An isoleucine in a cysteine-rich loop marks this site on ferredoxin, with several acidic side chains nearby. The binder is a nanobody, numbered sequentially along its chain rather than by an antibody scheme. Every structure and outcome here is computed, and none is measured in an experiment.

Target sequence: MADLSLKWKQNMHGKMFVDQSCIACDACVLAAPDNFKMDEDEGHAFVSKQPASAEEEAACKEAMDGCPVEAIGDFGEQEEA

Starting nanobody: QVQLVESGGGLVQAGGSLRLSCAASRRDSSIYMMAWFRQAPGKEREFVAKIIHANGATTYGDSVKGRFTISRDKGKNTVYLQMDSLKPEDTAVYYCAAVIEEYEYGRPRYYVYWGQGTQVTVSS

Backbone model:
């Protein structure tokens, strides 16, 4: 399960986030190319756009479910102290 | 299931070189990507380098660009990390990772496998 306290700062604010477990494997970018991008220099994905349609919501769920390290969460609006 | 074995770590003087190897077991024909990460005590895991199986494309973390080179053998079962111009801040346990792509019900699924890690120590 993704860890909100370890989310990358680059994530667009919103429910979807990528945490520091990401291994830069491209799976999420392939599943939801409108919502995830790869930071090649730091070697991790980040949320570039929060899902804005039913289609994007479904793609983000595919990206989350398909992440081999479970680095993607959908509870990014819960505040972490 | 894939097993990964790293080797080549050790103690080296600053400015020196090491070559790490990561050998994948059988059933590696579906490897999508192999990568190196490192972790020093008390620090977050850091991306070092990756190589994409399909096209051989390589990507490097900023801290190692120009000094480290990732490569693979002809059979694509083994990846290497050539580490040149080593610095004390490169001291870490280096981990190999492999990402396997398998199709299930017509959909790609991704699985990650990690090696046990190999220690690299760079003295000043």
């Amino acid at each position: 399960m993704a860890d909100l306290s370890l989310k990358w700062k680059q994530n667009m604010h919103g429910k979807m986030f990528v945490d520091q477990s990401c291994i830069a494997c491209d799976a999420c970018v392939l599943a939801a190319p409108d919502n995830f991008k790869m930071d090649e220099d730091e070697g991790h994905a980040f949320v570039s756009k929060q899902p804005a349609s039913a289609e994007e919501e479904a793609a983000c769920k595919e990206a989350m479910d398909g992440c081999p390290v479970e680095a993607i969460g959908d509870f990014g609006e819960q505040e972490e102290a | 299931q894939v097993q990964l074995v790293e080797s080549g770590g050790g103690l080296v003087q600053a400015g020196g070189s090491l070559r790490l190897s990561c050998a994948a077991s059988r059933r590696d024909s579906s490897i999508y990507m192999m990568a190196w990460f490192r972790q020093a005590p008390g620090k977050e895991r850091e991306f070092v380098a990756k190589i994409i199986h399909a096209n051989g494309a390589t990507t490097y973390g900023d801290s190692v660009k120009g000094r480290f080179t990732i490569s693979r053998d002809k059979g694509k079962n083994t990846v290497y990390l050539q580490m040149d111009s080593l610095k004390p801040e490169d001291t870490a346990v280096y981990y190999c990772a492999a990402v396997i792509e398998e199709y299930e019900y017509g959909r790609p699924r991704y699985y990650v496998y990690w090696g046990q890690g190999t220690q690299v120590t760079v003295s000043s």

In the starting model, the binder's framework residues Phe37 and Trp114 rest against that isoleucine, the target's Ile23, while its three CDR loops reach the surrounding surface. Every replacement below is made in the binder, on the best design so far.

## Design 1: position 52

Q: Does predicted binding survive changing isoleucine 52 to tyrosine in CDR2?

A: Yes, and it improves. Isoleucine only grazes the target's Asp26, whereas tyrosine lies against it and forms a hydrogen bond. The longer reach and a hydroxyl suited to a carboxylate probably help. This becomes the best design so far.

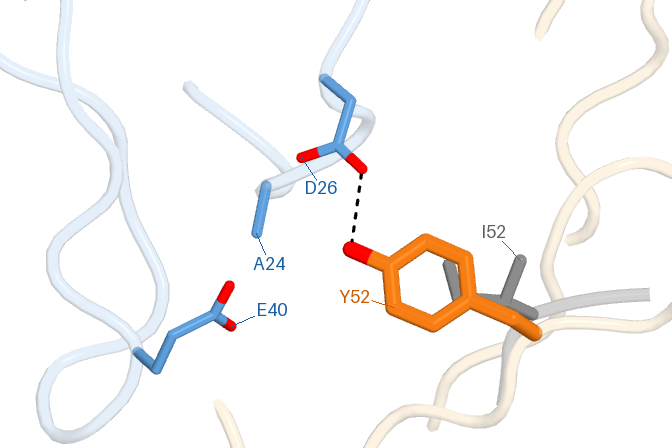
Isoleucine 52 to tyrosine near the target's Ala24, Asp26 and Glu40, with the old side chain gray, the new one orange and target residues blue. These views use one predicted model apiece and draw its polar contacts as dashes; only those that persist from model to model count as bonds in the text.

## Design 2: position 52

Q: Would changing tyrosine 52 to alanine hurt the binder's modelled grip?

A: Yes, it would weaken it. Alanine loses the hydrogen bond and packing with the target's Asp26, and the binder's Tyr32 lets go of Asp26 too. The two rings may support each other there. Tyr52 stays.

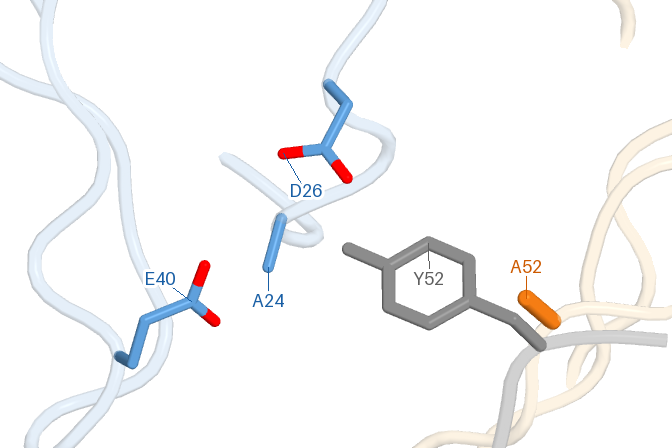
Tyrosine 52 to alanine, with the target's Ala24, Asp26 and Glu40.

## Design 3: positions 32 and 54

Q: A quick check on tyrosine 32 to aspartate in CDR1, with alanine 54 to serine in CDR2: predicted gain, loss or wash?

A: Loss. Tyr32 hydrogen-bonds to and packs against the target's Asp26; aspartate does neither and brings a like charge. Position 54 has no lasting contact either way, so position 32 is the likelier cause, though the pair is not separated. Neither is kept.

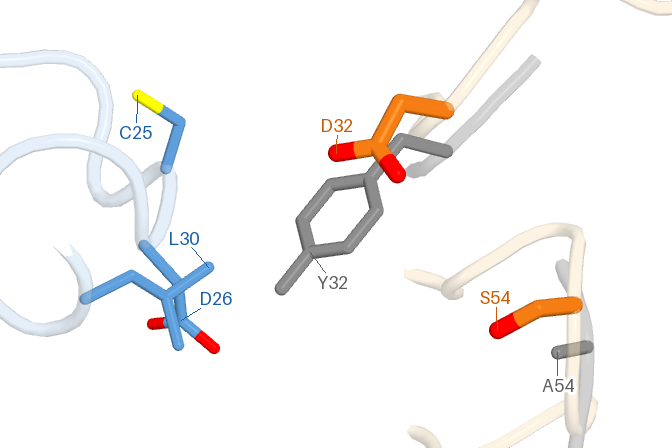
Tyrosine 32 to aspartate and alanine 54 to serine, with the target's Cys25, Asp26 and Leu30.

## Design 4: position 33

Q: Say we change methionine 33 to phenylalanine in CDR1. Does computed binding gain, lose or stay put?

A: It loses. Both side chains touch the target's Ala24 and Cys25, but the binder's Tyr52 stops packing against the target's Asp26. A rigid ring may fit this spot less easily than flexible methionine, which stays.

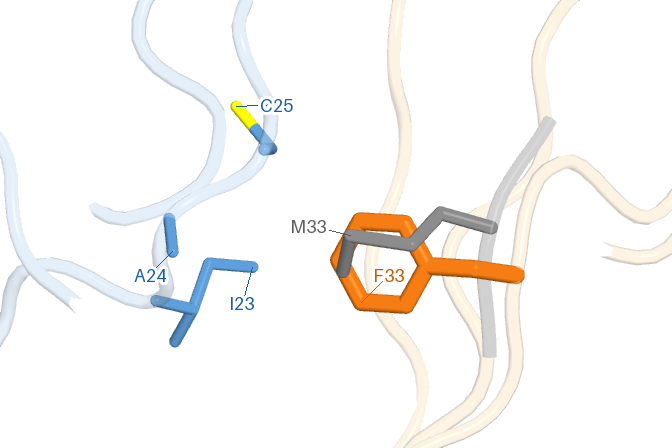
Methionine 33 to phenylalanine, with the target's Ile23, Ala24 and Cys25.

## Design 5: positions 50 and 59

Q: True or false: lysine 50 to serine with threonine 59 to arginine, both in CDR2, changes predicted binding very little.

A: False; it deteriorates sharply. Lys50 normally touches the target's Ala24, hydrogen-bonds to its backbone and forms a salt bridge with the target's Glu40, which Thr59 also hydrogen-bonds to and touches. The variant has no reliable placement. Moving the positive charge apparently cannot replace this network, though either replacement could be responsible. Both are dropped.

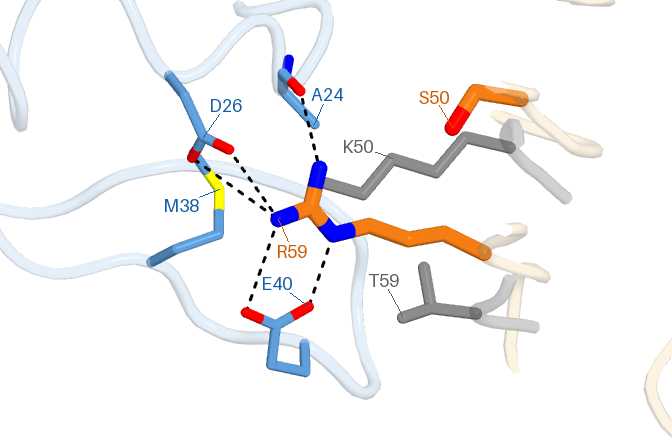
Lysine 50 to serine and threonine 59 to arginine, with the target's Ala24, Asp26, Met38 and Glu40.

## Design 6: position 110

Q: Does modelled binding come through tyrosine 110 to arginine in CDR3 intact?

A: No, it weakens greatly. Tyr110 lies against the target's Ala27 and Pro68, and with arginine the complex cannot be modelled confidently. This nonpolar patch seems to suit a ring better than a charge, however acidic the target is overall. Tyr110 stays.

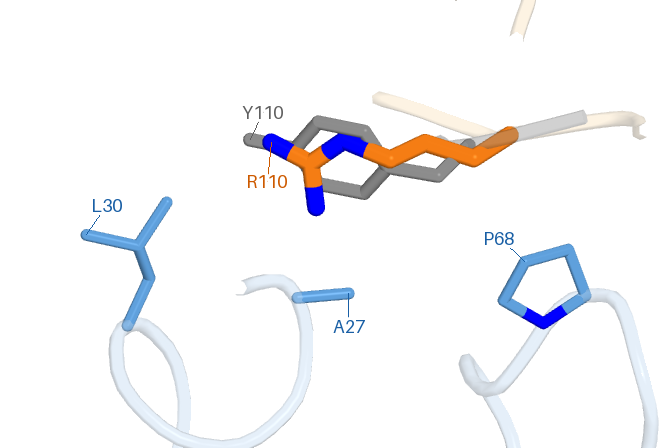
Tyrosine 110 to arginine, with the target's Ala27, Leu30 and Pro68.

## Design 7: positions 52 and 112

Q: Would tyrosine 52 to lysine, with valine 112 to leucine in CDR3, hurt the predicted grip?

A: Yes, badly, and no dependable binding arrangement emerges. Lysine removes the ring from the target's Asp26, while leucine adds bulk where valine touches the target's Ile23, Pro68 and Val69. Either could be costly, and neither is kept.

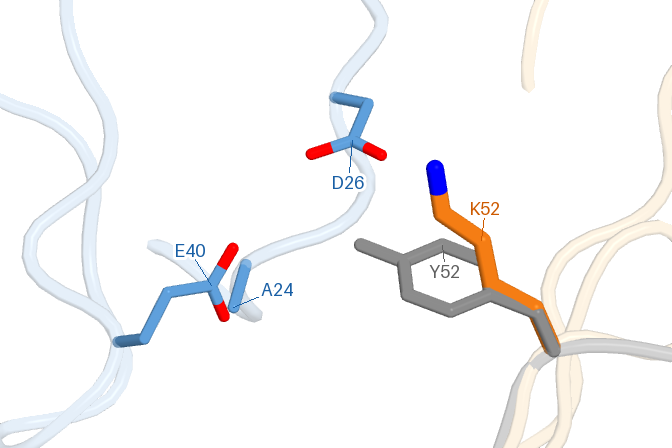
Tyrosine 52 to lysine, laid onto the earlier design's pose, with the target's Ala24, Asp26 and Glu40.

## Design 8: position 111

Q: Is tyrosine 111 to phenylalanine in CDR3 a computed gain, loss or wash?

A: A wash. Either ring only brushes the target's Pro68, so the hydroxyl appears to contribute little. The best design so far keeps Tyr111.

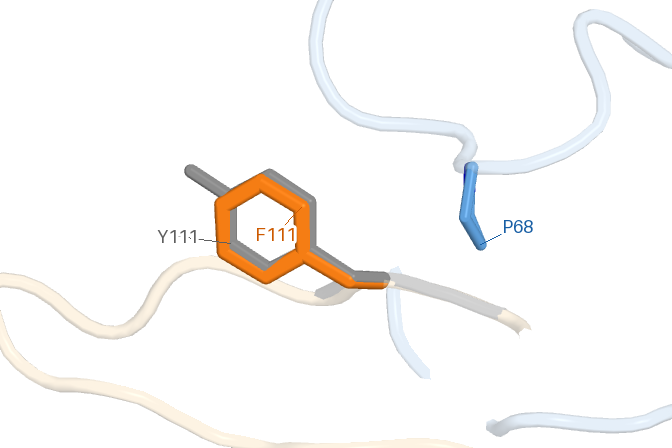
Tyrosine 111 to phenylalanine, with the target's Pro68.

## Design 9: positions 52 and 54

Q: Suppose we combine tyrosine 52 to threonine with alanine 54 to serine. What happens to predicted binding?

A: It suffers a large loss, leaving the binder's placement uncertain. Threonine keeps a hydroxyl but is probably too short to stand in for tyrosine at the target's Asp26. Ala54 has no stable contact to lose, yet serine may still contribute to the drop. Both are discarded.

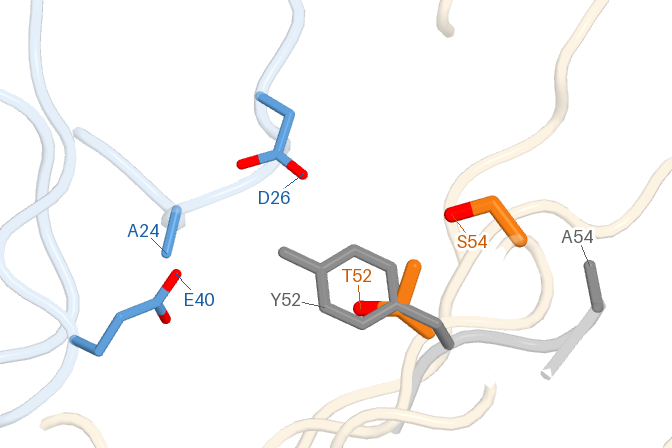
Tyrosine 52 to threonine and alanine 54 to serine, laid onto the earlier design's pose, with the target's Ala24, Asp26 and Glu40.

## Design 10: positions 32 and 112

Q: True or false: tyrosine 32 to histidine with valine 112 to alanine leaves modelled binding much as it is.

A: False; it improves. His32 keeps the hydrogen bond to the target's Asp26 without the packing, and Ala112 touches the target's Pro68 but no longer Ile23 or Val69. The binder's Tyr52 also loses its hydrogen bond. In exchange, the binder's Phe47 reaches the target's Ala24, and the binder's Val99 reaches the target's Ile23. Less bulk may let the surfaces settle together differently, though this design cannot apportion credit. Both replacements enter the best design so far.

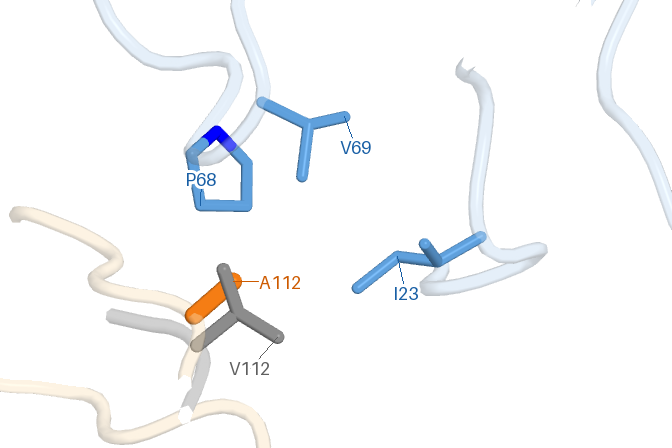
Valine 112 to alanine, with the target's Ile23, Pro68 and Val69.

## Design 11: position 52

Q: Does predicted binding hold up when we now change tyrosine 52 to isoleucine?

A: No, it weakens. Packing against the target's Asp26 fades to a graze, and the binder's Phe47 leaves the target's Ala24. A new hydrogen bond from the binder's His32 to the backbone of the target's Cys25 does not compensate. Tyr52 stays, and its ring seems useful even without a hydrogen bond.

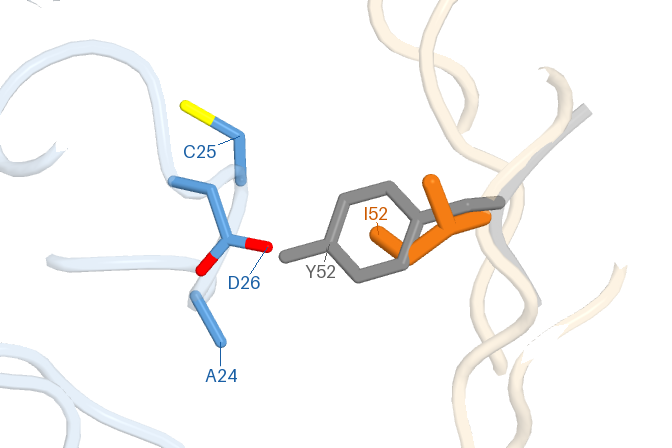
Tyrosine 52 to isoleucine, with the target's Ala24, Cys25 and Asp26.

## Design 12: positions 32 and 112

Q: Would histidine 32 to phenylalanine with alanine 112 to serine loosen the computed grip?

A: Yes, considerably. Phenylalanine cannot hydrogen-bond to the target's Asp26 and rests on the target's Leu30 instead, while the binder's Met33 and Phe47 both leave the target's Ala24. Ser112 keeps touching the target's Pro68 and adds a hydrogen bond to its backbone, and the binder's Tyr52 regains its bond to Asp26. New hydrogen bonds, then, need not mean a better design. The blame cannot be divided, and both replacements are dropped.

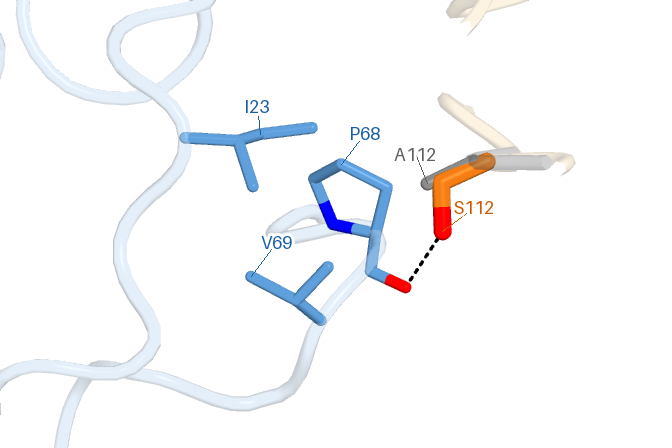
Alanine 112 to serine, with the target's Ile23, Pro68 and Val69.

## Design 13: positions 56 and 101

Q: How about glycine 56 to aspartate in CDR2, with glutamate 101 to leucine in CDR3: predicted gain, loss or wash?

A: Gain. Neither position holds a contact with the target before or after, so the contacts do not explain it. An effect on loop shape is possible. Both join the best design so far.

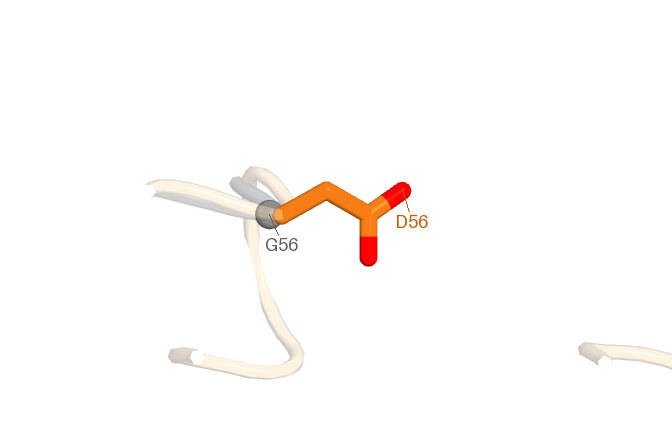
Glycine 56 to aspartate, with no target residue close enough to be drawn.

## Design 14: position 112

Q: Say we change alanine 112 to tryptophan. Is modelled binding better, worse or unchanged?

A: Far worse, with no trustworthy fit to the target. Alanine sits against the target's Pro68, and a large double ring probably has no room there. Ala112 stays.

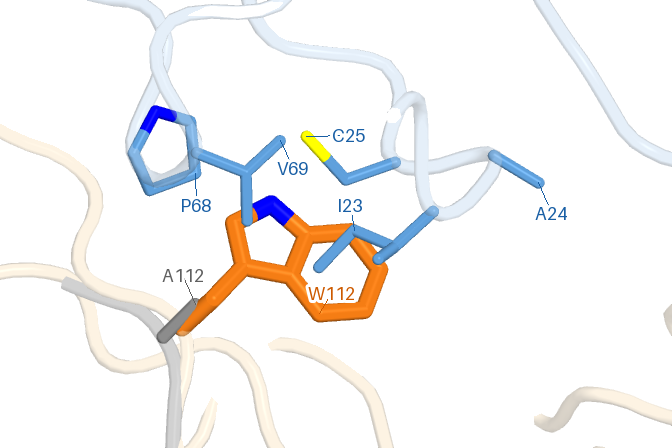
Alanine 112 to tryptophan, laid onto the earlier design's pose, with the target's Ile23, Ala24, Cys25, Pro68 and Val69.

## Design 15: positions 59 and 110

Q: True or false: threonine 59 to arginine with tyrosine 110 to arginine makes little difference to predicted binding.

A: False; it falls steeply, and the model cannot settle on a complex. The pair removes the threonine that meets the target's Glu40 and the ring that covers the target's Ala27 and Pro68. Arg110 alone is very damaging in design 6 and may suffice here, so the effect of Arg59 remains unknown. Neither is kept.

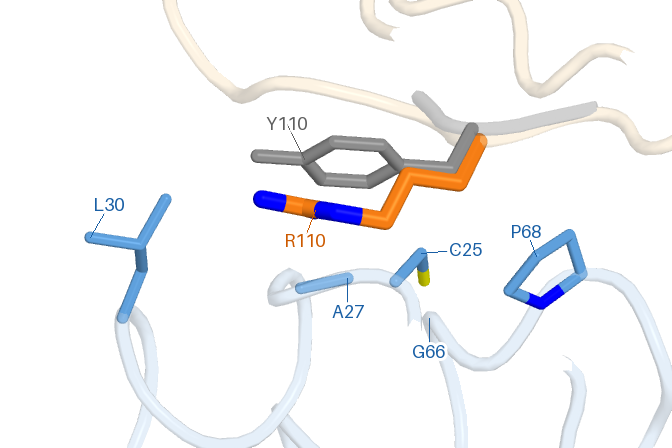
Tyrosine 110 to arginine, laid onto the earlier design's pose, with the target's Cys25, Ala27, Leu30, Gly66 and Pro68.

## Design 16: position 32

Q: Does computed binding survive histidine 32 to tyrosine?

A: Yes, essentially intact. Both rings hydrogen-bond to the target's Asp26, and tyrosine's added packing brings no clear benefit. This suggests that the gain in design 10 owes more to Ala112, although the background has since changed. His32 stays.

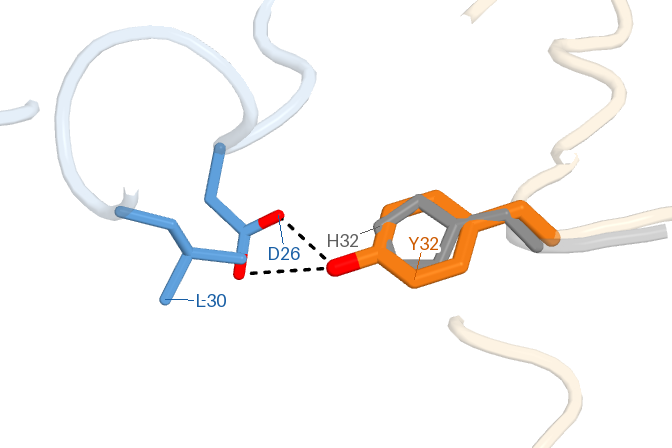
Histidine 32 to tyrosine, with the target's Asp26 and Leu30.

## Design 17: positions 32 and 34

Q: Would histidine 32 to tyrosine with methionine 34 to arginine, both in CDR1, hurt the predicted grip?

A: Yes, it would weaken it. The hydrogen bond from position 32 disappears, and Tyr32 only skims the target's Asp26 and Leu30. Since tyrosine alone is neutral, Arg34 is the likely cause, although neither it nor methionine holds a target contact. This position usually faces a nanobody's core, where a charge could distort the loop. Neither replacement is kept.

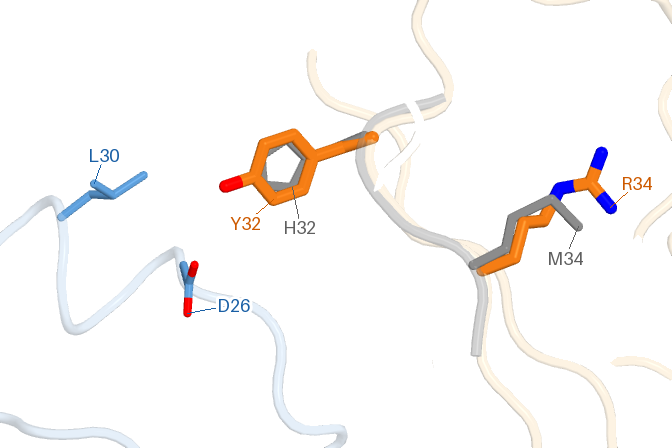
Histidine 32 to tyrosine and methionine 34 to arginine, with the target's Asp26 and Leu30.

## What this target wants

The best design overall is design 13, which carries His32, Tyr52, Asp56, Leu101 and Ala112. It is predicted to bind far better than the start, with a confidently modelled interface.

Final nanobody: QVQLVESGGGLVQAGGSLRLSCAASRRDSSIHMMAWFRQAPGKEREFVAKIYHANDATTYGDSVKGRFTISRDKGKNTVYLQMDSLKPEDTAVYYCAAVILEYEYGRPRYYAYWGQGTQVTVSS

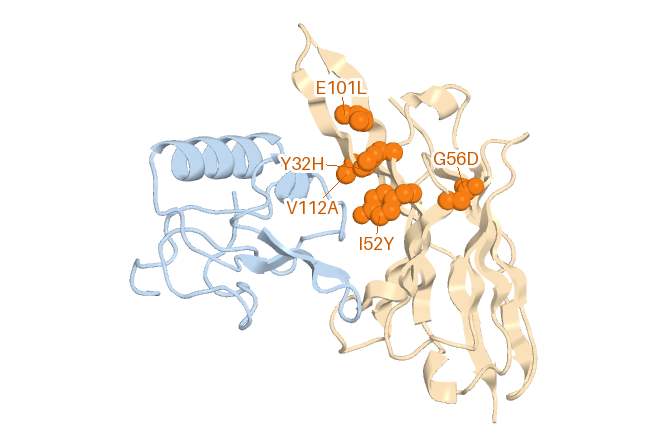
The whole final complex, with the target pale blue, the binder pale orange and side chains that differ from the start as orange spheres.

At the target's Asp26, the predictions favor two binder rings: tyrosine at 52, and a hydrogen-bonding histidine or tyrosine at 32. Over the target's nonpolar patch, they favor flexible Met33 against Ala24 and Cys25, Tyr110 against Ala27 and Pro68, and a small alanine at 112 beside Pro68. They also favor keeping the binder's Lys50 and Thr59 together at the target's Glu40, and Asp56 and Leu101 as a pair away from the interface.

Other contacts are present in the model but untested. The binder's Phe37, Val99 and Trp114 surround the target's Ile23, and its Phe47 touches the target's Ala24, Glu42 and Gly43. The binder's Arg45 hydrogen-bonds to the backbone of the target's Ser21 and Cys22, while its Asp62 and Lys65 meet the target's Asp41.

In the binder, the predictions argue against shrinking position 52, placing phenylalanine at 33 or tryptophan at 112 and, less certainly, giving up the hydrogen bond at 32 or putting arginine at 34. They also discourage treating this acidic target as an invitation to add positive charge: arginine in place of the ring at 110 is predicted to cost dearly.